The starting design was a helical minibinder of 75 residues, modelled against a SpoVT-AbrB domain-containing protein from Peptostreptococcus anaerobius.

Target sequence: MKEIEKRELKVSYTKSGAGNVSSRITLPIKWTREMGLSQEFPAVLVSFDGEKIIIETNEEANEKYYYITITASNNNERINDGYDNAFFKNVSKSSVRKEFDSIDFEYVKNWLNADFDNAVVEMWQHSEDLIDPIAQKFFEKR

Starting binder: MSLLERYQQLIQQAIERGVDPEVISRLVADFNDELGRVEEAEAKAKDKEERERYRFMRLVVVRQFKAQVKLLLRQ

Co-folded model of the target and the binder:
Amino acid sequence: MKEIEKRELKVSYTKSGAGNVSSRITLPIKWTREMGLSQEFPAVLVSFDGEKIIIETNEEANEKYYYITITASNNNERINDGYDNAFFKNVSKSSVRKEFDSIDFEYVKNWLNADFDNAVVEMWQHSEDLIDPIAQKFFEKR
Amino acid sequence: MSLLERYQQLIQQAIERGVDPEVISRLVADFNDELGRVEEAEAKAKDKEERERYRFMRLVVVRQFKAQVKLLLRQ
Repeated sequence: MKEIEKRELKVSYTKSGAGNVSSRITLPIKWTREMGLSQEFPAVLVSFDGEKIIIETNEEANEKYYYITITASNNNERINDGYDNAFFKNVSKSSVRKEFDSIDFEYVKNWLNADFDNAVVEMWQHSEDLIDPIAQKFFEKR
Repeated sequence: MSLLERYQQLIQQAIERGVDPEVISRLVADFNDELGRVEEAEAKAKDKEERERYRFMRLVVVRQFKAQVKLLLRQ
């Protein structure tokens, strides 16, 4: 069981040009990191019960999926037995990009376990929009 | 607009660039067959987690069809 950590913090107050006052508190970076928050997964749910403010990770709003696909053909026919779908739930874009960048010709050949004329490896963020991958690589058998 | 209608423009581009119509017809048939199998599996899914997995597979099938057309266009 994890002990309760405490910090003495101050709320800061800023008056806008329109005269409205806003309040701000800076959360300890150690705490937000332990909650799994980051620039890529920044969303929180903030609730107030009349006495306390409770900050929780907003899992639904932070949910992100990436995947890597390998598509190949030989003699203009799709190679269905040898494609790879690497699926990444709540993994950072940079970590998935590192995996994508590491894929080379030998990886594709070994994974497909087949000869191919052409292949494309693509990195995707899951979305309703099916238009374009984040990155792609082409491999051609010489 | 349906997913197939979105890809009709890509298919038309392949035809205009001289890709063998039989190759195109085979890719479309393979796409429809695979999509149908995944959609059937989604409909038969036992719980929400299995259904969501097949929803992802459906999107993968669609995107791999686009990738196959792009490979044809590179020839």

The binder laid its third helix across the target's strands and neighbouring loops. At one end of this stretch, binder F56, V60 and R63 met an aromatic patch that included target Y67, F87 and W124. In the middle, binder Q64 and Q68 reached the target's backbone and its loop residue R78, and further along, binder L71 rested against target V120 and F138. Helix 2 added contacts with target N76 and R78.

All structures and binding effects described here were computed, and however believable, none was measured. Each mutant was made from, and compared with, the working design, meaning the best binder up to that point.

## Mutant 1: K70->Y

Binder K70, on helix 3, only grazed target Q136. Tyrosine in its place was predicted to be tolerated, with no real gain, and the working design stayed as it was. The ring lay against target F138, but hydrogen bonds from binder R63 to target Y67 and from binder Q68 to the backbone of target A72 disappeared. The gain and losses may have cancelled.

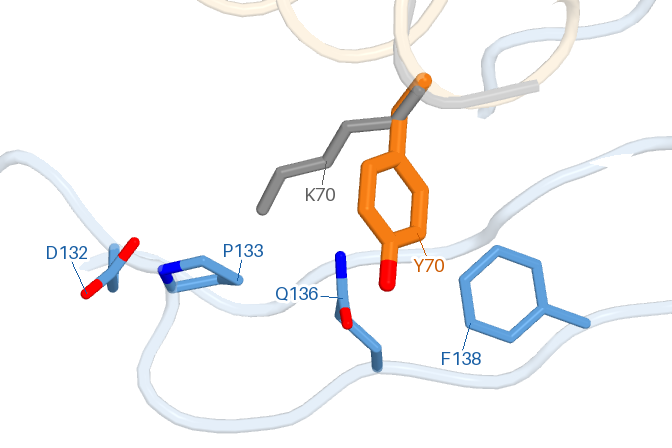
K70->Y, with the old side chain in gray, the new one in orange, and target D132, P133, Q136 and F138 in blue. These views use one predicted model apiece and draw its polar contacts as dashes; the discussion ignores those that don't recur across predictions.

## Mutant 2: Q68->M

On helix 3, binder Q68 leaned on target T71 and R78 and hydrogen-bonded to the backbone of A72. Methionine was far superior by the score, and this mutant became the working design. M68 touched target T71, S73, E77 and R78, while binder F31 also came against R78. A flexible, nonpolar chain probably fitted the carbon-rich parts of these residues better than an amide, which is costly to strip of water.

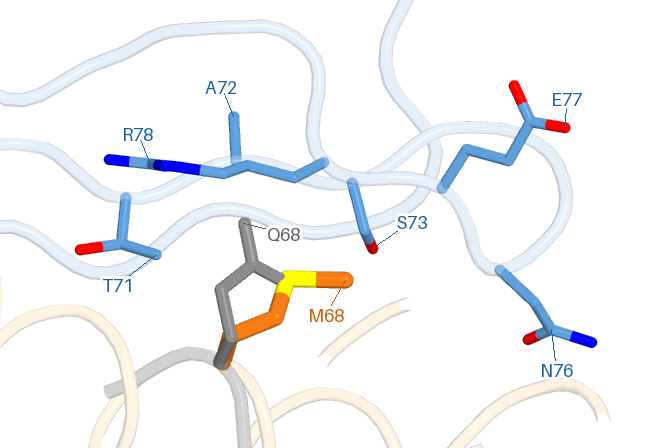
Q68->M beside target T71, A72, S73, N76, E77 and R78.

## Mutant 3: F31->Q

Binder F31, on helix 2, now rested on target R78. Changing it to glutamine was predicted to be damaging. Q31 found no lasting partner on the target, although binder R63 gained packing against target Y67. An aromatic ring offers arginine a broad surface, and losing that surface was the likely cost.

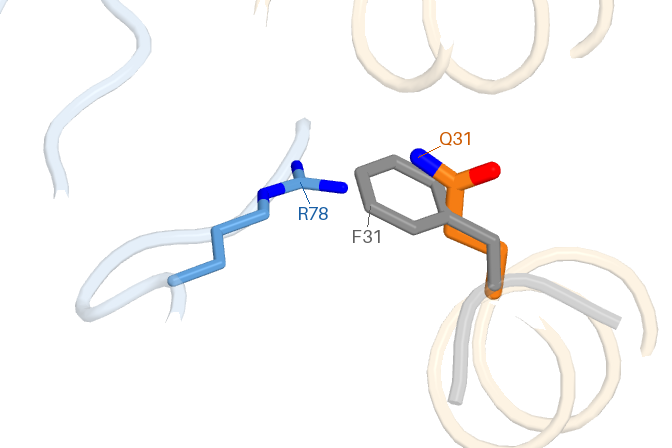
F31->Q and target R78.

## Mutant 4: L72->H

Near the end of helix 3, binder L72 lay against target N76. The histidine mutant was inferior by the score. H72 formed a hydrogen bond to N76, but binder M68 lost target E77, and binder L71 lost target T71 and A72. The new polar contact apparently did not repay the looser packing around it.

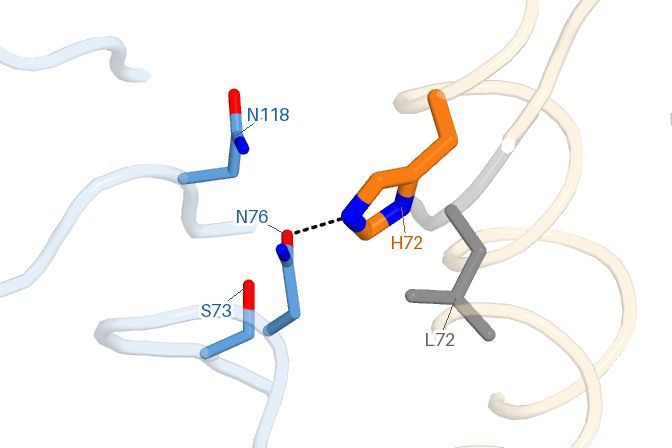
L72->H with target S73, N76 and N118.

## Mutant 5: V60->D

Binder V60 sat on helix 3 against the ring of target Y67. Aspartate here was predicted to be damaging. D60 touched target Y83 instead, and binder Q64 lost its hydrogen bond to the backbone of target I70. Putting a charge where a nonpolar group had fitted probably cost more than was recovered elsewhere, including a new salt bridge from binder K70 to target E122.

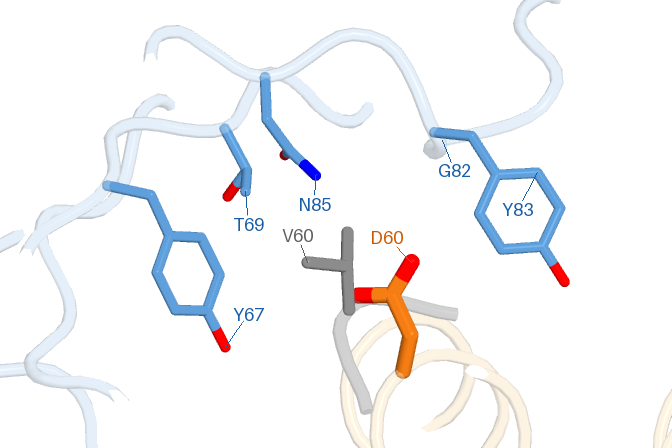
V60->D among target Y67, T69, G82, Y83 and N85.

## Mutant 6: I15->R

Binder I15, on helix 1, had no consistent contact with the target. With arginine there, the design was inferior by the score. R15 did not engage the target either, and binder M68 slipped off target E77. The contacts explain little here, though the binder's own helix packing may have been disturbed.

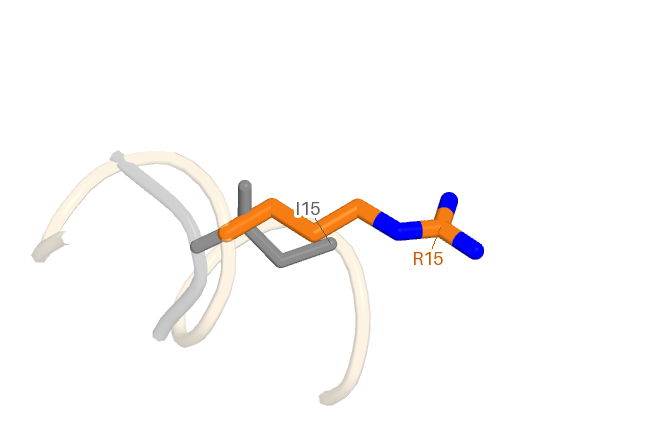
I15->R, with no target residue near enough to be drawn.

## Mutant 7: E52->Y

Early in helix 3, binder E52 hydrogen-bonded to target Y65 while lying near the like charge of target E63. The prediction for tyrosine was neutral, and it was not carried forward. Y52 packed against target Y65, binder K48 gained a salt bridge to target E60, and binder Q64 exchanged a hydrogen bond to target R78 for one to T71. Any relief from repulsion seems to have been absorbed in these trades.

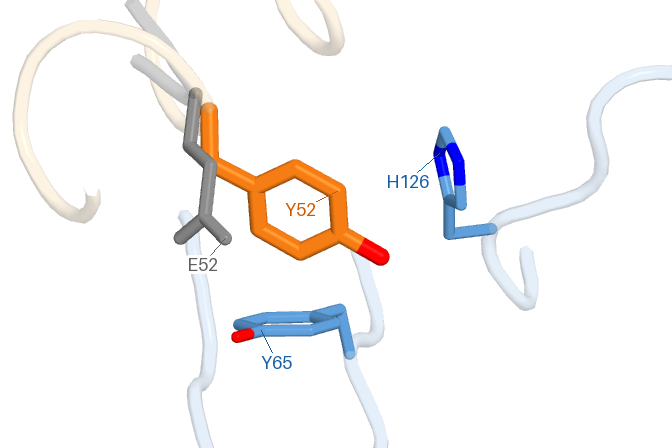
E52->Y next to target Y65 and H126.

## Mutant 8: A67->P

Binder A67, within helix 3, set its methyl group against target T71. Proline was predicted to be damaging. The binder shifted on the target, leaving P67 only brushing target V120, E122, Q136 and F138. Binder F56 parted from target F87, V60 from target Y67, and Q64 from the backbone of target I70. Proline lacks the backbone hydrogen that a helix uses for bonding, so it probably distorted the main binding helix.

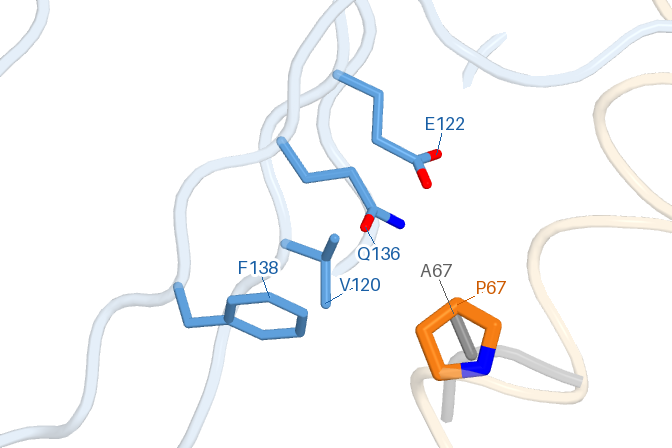
A67->P, with the old binder laid onto the new pose, near target V120, E122, Q136 and F138.

## Mutant 9: F31->E

This mutation put an acid in place of binder F31, the ring that lay on target R78. By the score, the result was inferior. E31 scarcely reached R78 and formed no salt bridge with it. Together with the glutamine result, this suggested that the position was better served by nonpolar bulk than by a polar group, even one of complementary charge.

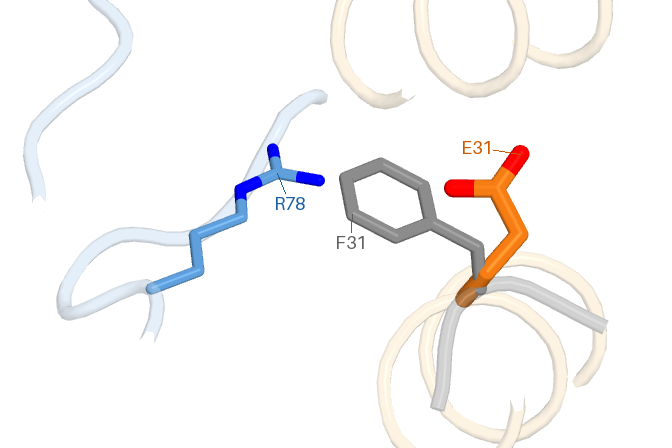
F31->E and target R78.

## Mutant 10: L71->I

Binder L71, late in helix 3, touched target T71, A72, N118, A119, V120 and F138. Its isomer isoleucine was predicted to be advantageous and joined Q68->M in the working design. The new side chain covered a smaller patch, target T71, N118 and V120, while binder Q64 gained packing on target T71 and a hydrogen bond to the backbone of target D81. The different branching may have let the helix settle better as a whole.

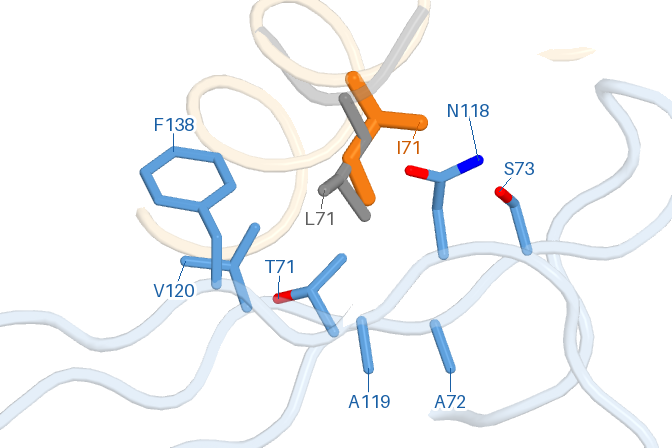
L71->I against target T71, A72, N118, A119, V120 and F138.

## Mutant 11: M57->G

From helix 3, binder M57 reached target G82 and Y83. Cutting it back to glycine gave a design that was inferior by the score. G57 held no stable contact, and binder V60 and R63 lost target N85 and D129 respectively, although binder Y54 picked up target Y83. Both the missing side chain and glycine's tendency to loosen helices could have contributed.

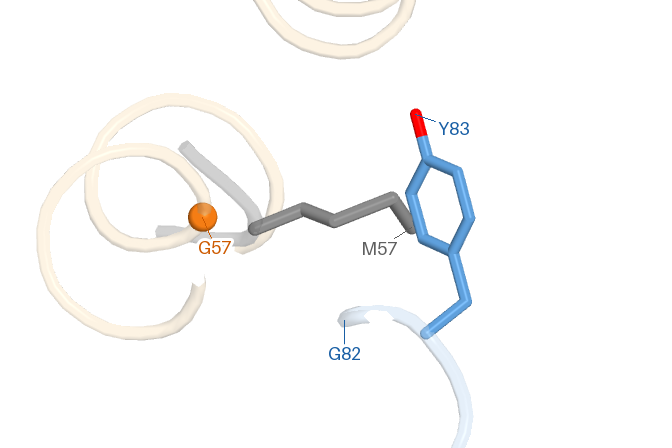
M57->G beside target G82 and Y83.

## Mutant 12: V60->T

In the working design, binder V60 nestled among target Y67, T69, G82 and N85. Threonine, which swaps one methyl group for a hydroxyl, was predicted to be severely damaging. Of those partners, T60 kept only T69. Since threonine is nearly the shape of valine, and aspartate had also fared poorly, polarity was the likely problem at this site.

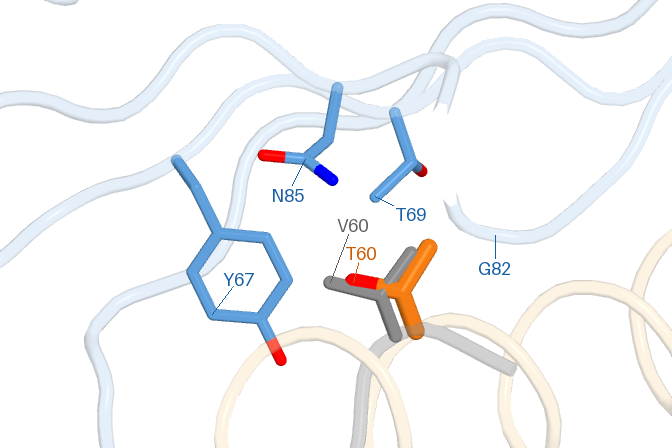
V60->T among target Y67, T69, G82 and N85.

## Mutant 13: D30->E

Binder D30, on helix 2, formed a salt bridge with target R78. Glutamate, with the same charge and one more carbon, was far inferior by the score. E30 made only glancing contact with R78, and binder R63 lost its hydrogen bonds to the backbone of target S127 and D129. The salt bridge seems to have depended on side-chain length as well as charge.

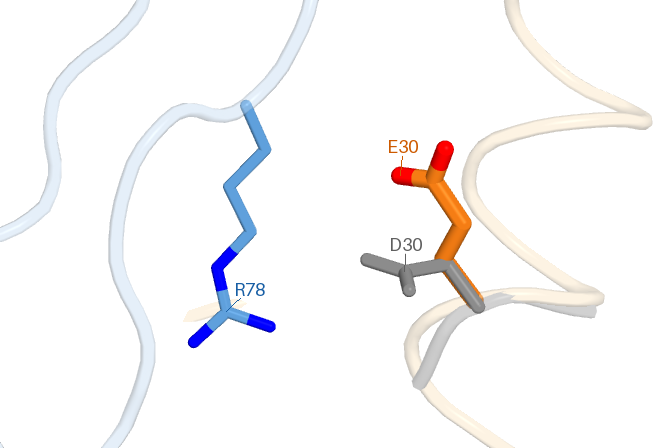
D30->E and target R78.

## Mutant 14: R63->Q

Binder R63, in mid helix 3, lay on target W124 and hydrogen-bonded to target Y67 and the backbone of S127 and D129. Glutamine was predicted to be damaging. Q63 touched target W124 and L130 and bonded to the L130 backbone, but binder R6, F56 and V60 lost target L130, F87 and N85 respectively. The cost may have come from this wider loosening as much as from the arginine's own lost bonds.

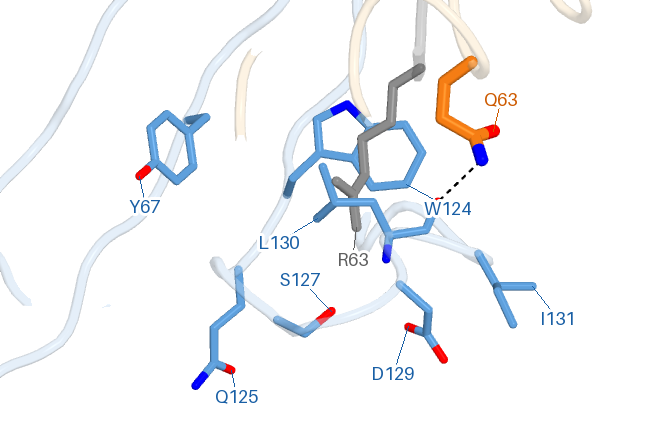
R63->Q with target Y67, W124, S127, D129 and L130.

## Mutant 15: Q64->E

At the centre of the interface, binder Q64 touched target T71 and hydrogen-bonded to target R78 and the backbone of I70, D81 and G82. The glutamate mutant was inferior by the score, and by a wide margin. E64 made a salt bridge with target R78 and a hydrogen bond to N85, but the backbone bonds were gone. An amide can donate hydrogen bonds to backbone carbonyls and a carboxylate cannot, which probably outweighed the new charge pair.

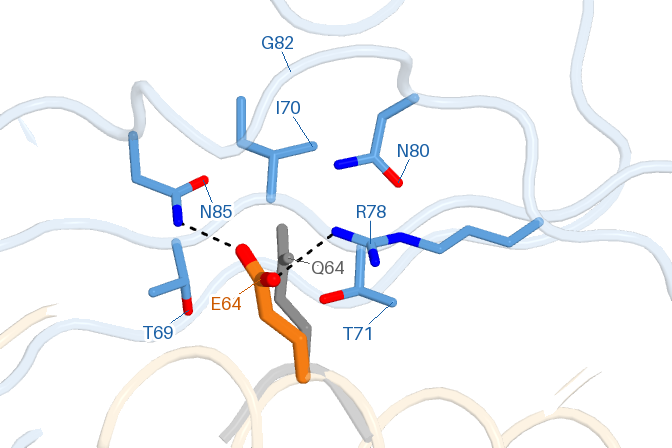
Q64->E among target I70, T71, R78, G82 and N85.

## Mutant 16: F65->W

Binder F65 sat on helix 3 without any persistent target contact. Tryptophan was predicted to be advantageous, and the working design took it on alongside Q68->M/L71->I. The larger ring reached target R78, which in turn lost its contact with binder F31 and its salt bridge with binder E34. On helix 1, binder L3 and R6 met target I131, and R6 paired with target D132. The indole plausibly gave R78 a better resting surface, though the helix 1 contacts may also have helped.

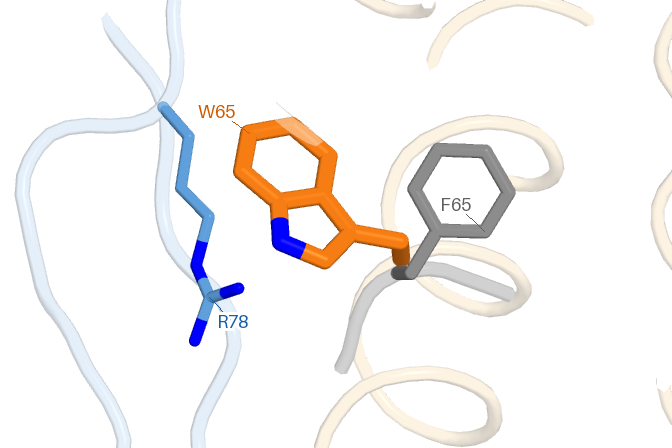
F65->W and target R78.

## Mutant 17: M68->F

Binder M68 now lay against target S73, N76 and R78. Phenylalanine was predicted to be tolerated but no better, so methionine stayed. F68 kept those partners and added target E77, while binder Q64 lost its packing on R78. The site appeared to accept a large nonpolar side chain of either shape.

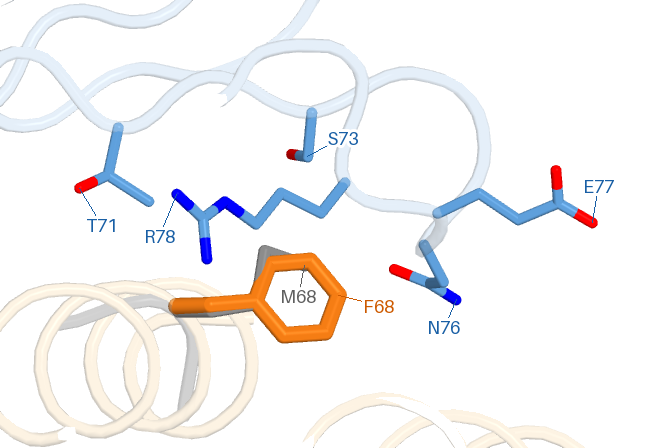
M68->F beside target T71, S73, N76, E77 and R78.

## Mutant 18: E22->K

Binder E22, on helix 2, had no regular partner on the target. Reversing its charge left the design about level by the score, and the mutation was not kept. K22 also stayed clear of the target and no other contacts changed, as would be expected of a position facing solvent.

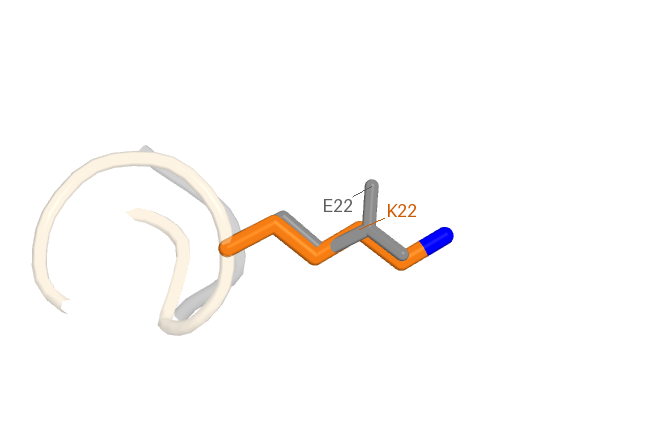
E22->K, with no target residue close enough to show.

## Mutant 19: R63->Q

This mutation was now made with W65 present, where binder R63 lay on target W124 and L130 and hydrogen-bonded to target Y67 and the backbone of S127 and L130. This time glutamine was predicted to be tolerated, though with no gain the arginine stayed. Q63 packed on target Y67 and W124 and bonded to both Y67 and the L130 backbone. Binder E34 regained its salt bridge with target R78, while binder R55 and L59 lost target E128 and V60 lost target Y67. Keeping the hydrogen bond to Y67, which the earlier glutamine had lacked, may explain the milder result.

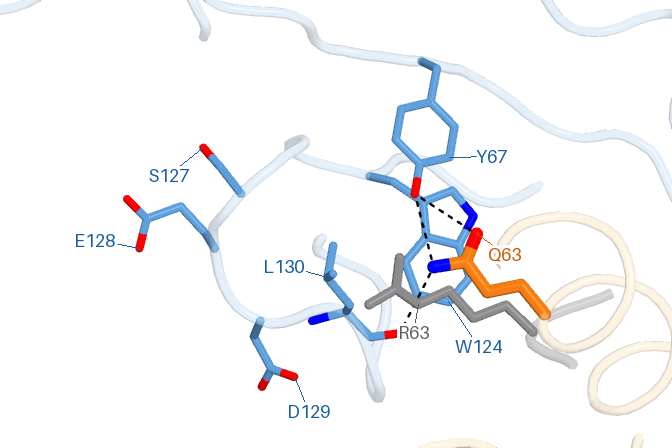
R63->Q with target Y67, W124, S127, E128, D129 and L130.

## The final design and what the target wants

The best design overall carried Q68->M/L71->I/F65->W. It was far superior to the start by the score, and its interface was predicted with confidence.

Final binder: MSLLERYQQLIQQAIERGVDPEVISRLVADFNDELGRVEEAEAKAKDKEERERYRFMRLVVVRQWKAMVKILLRQ

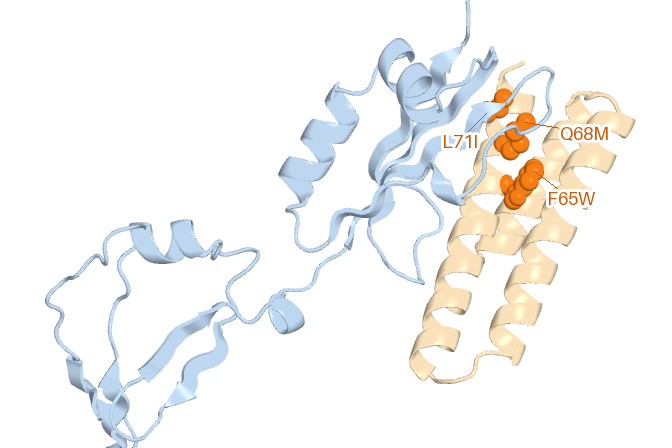
The whole final complex, with the target in pale blue, the binder in pale orange and the side chains of Q68->M/L71->I/F65->W as orange spheres.

The predictions favored an unbroken helix 3 with closely fitted nonpolar side chains. On the binder, that meant valine at 60 against target Y67, methionine or phenylalanine at 68 beside target S73, N76 and R78, isoleucine over leucine at 71 against target N118 and V120, and methionine over glycine at 57. Target R78 was best met by aromatic surface, first from binder F31 and then from W65, and by the short acid at binder position 30.

Among the polar positions, the predictions favored glutamine at binder 64, able to hydrogen-bond to the target's backbone, and a side chain at binder 63 that bonded to target Y67 while lying on W124, with arginine the more dependable choice. They disfavored the polar replacements tried at binder 31, 60 and 72, glutamate at 30 or 64, proline at 67, and arginine at 15. A new hydrogen bond or salt bridge was not enough to improve predicted binding when it came at the expense of packing or of bonds to the target's backbone.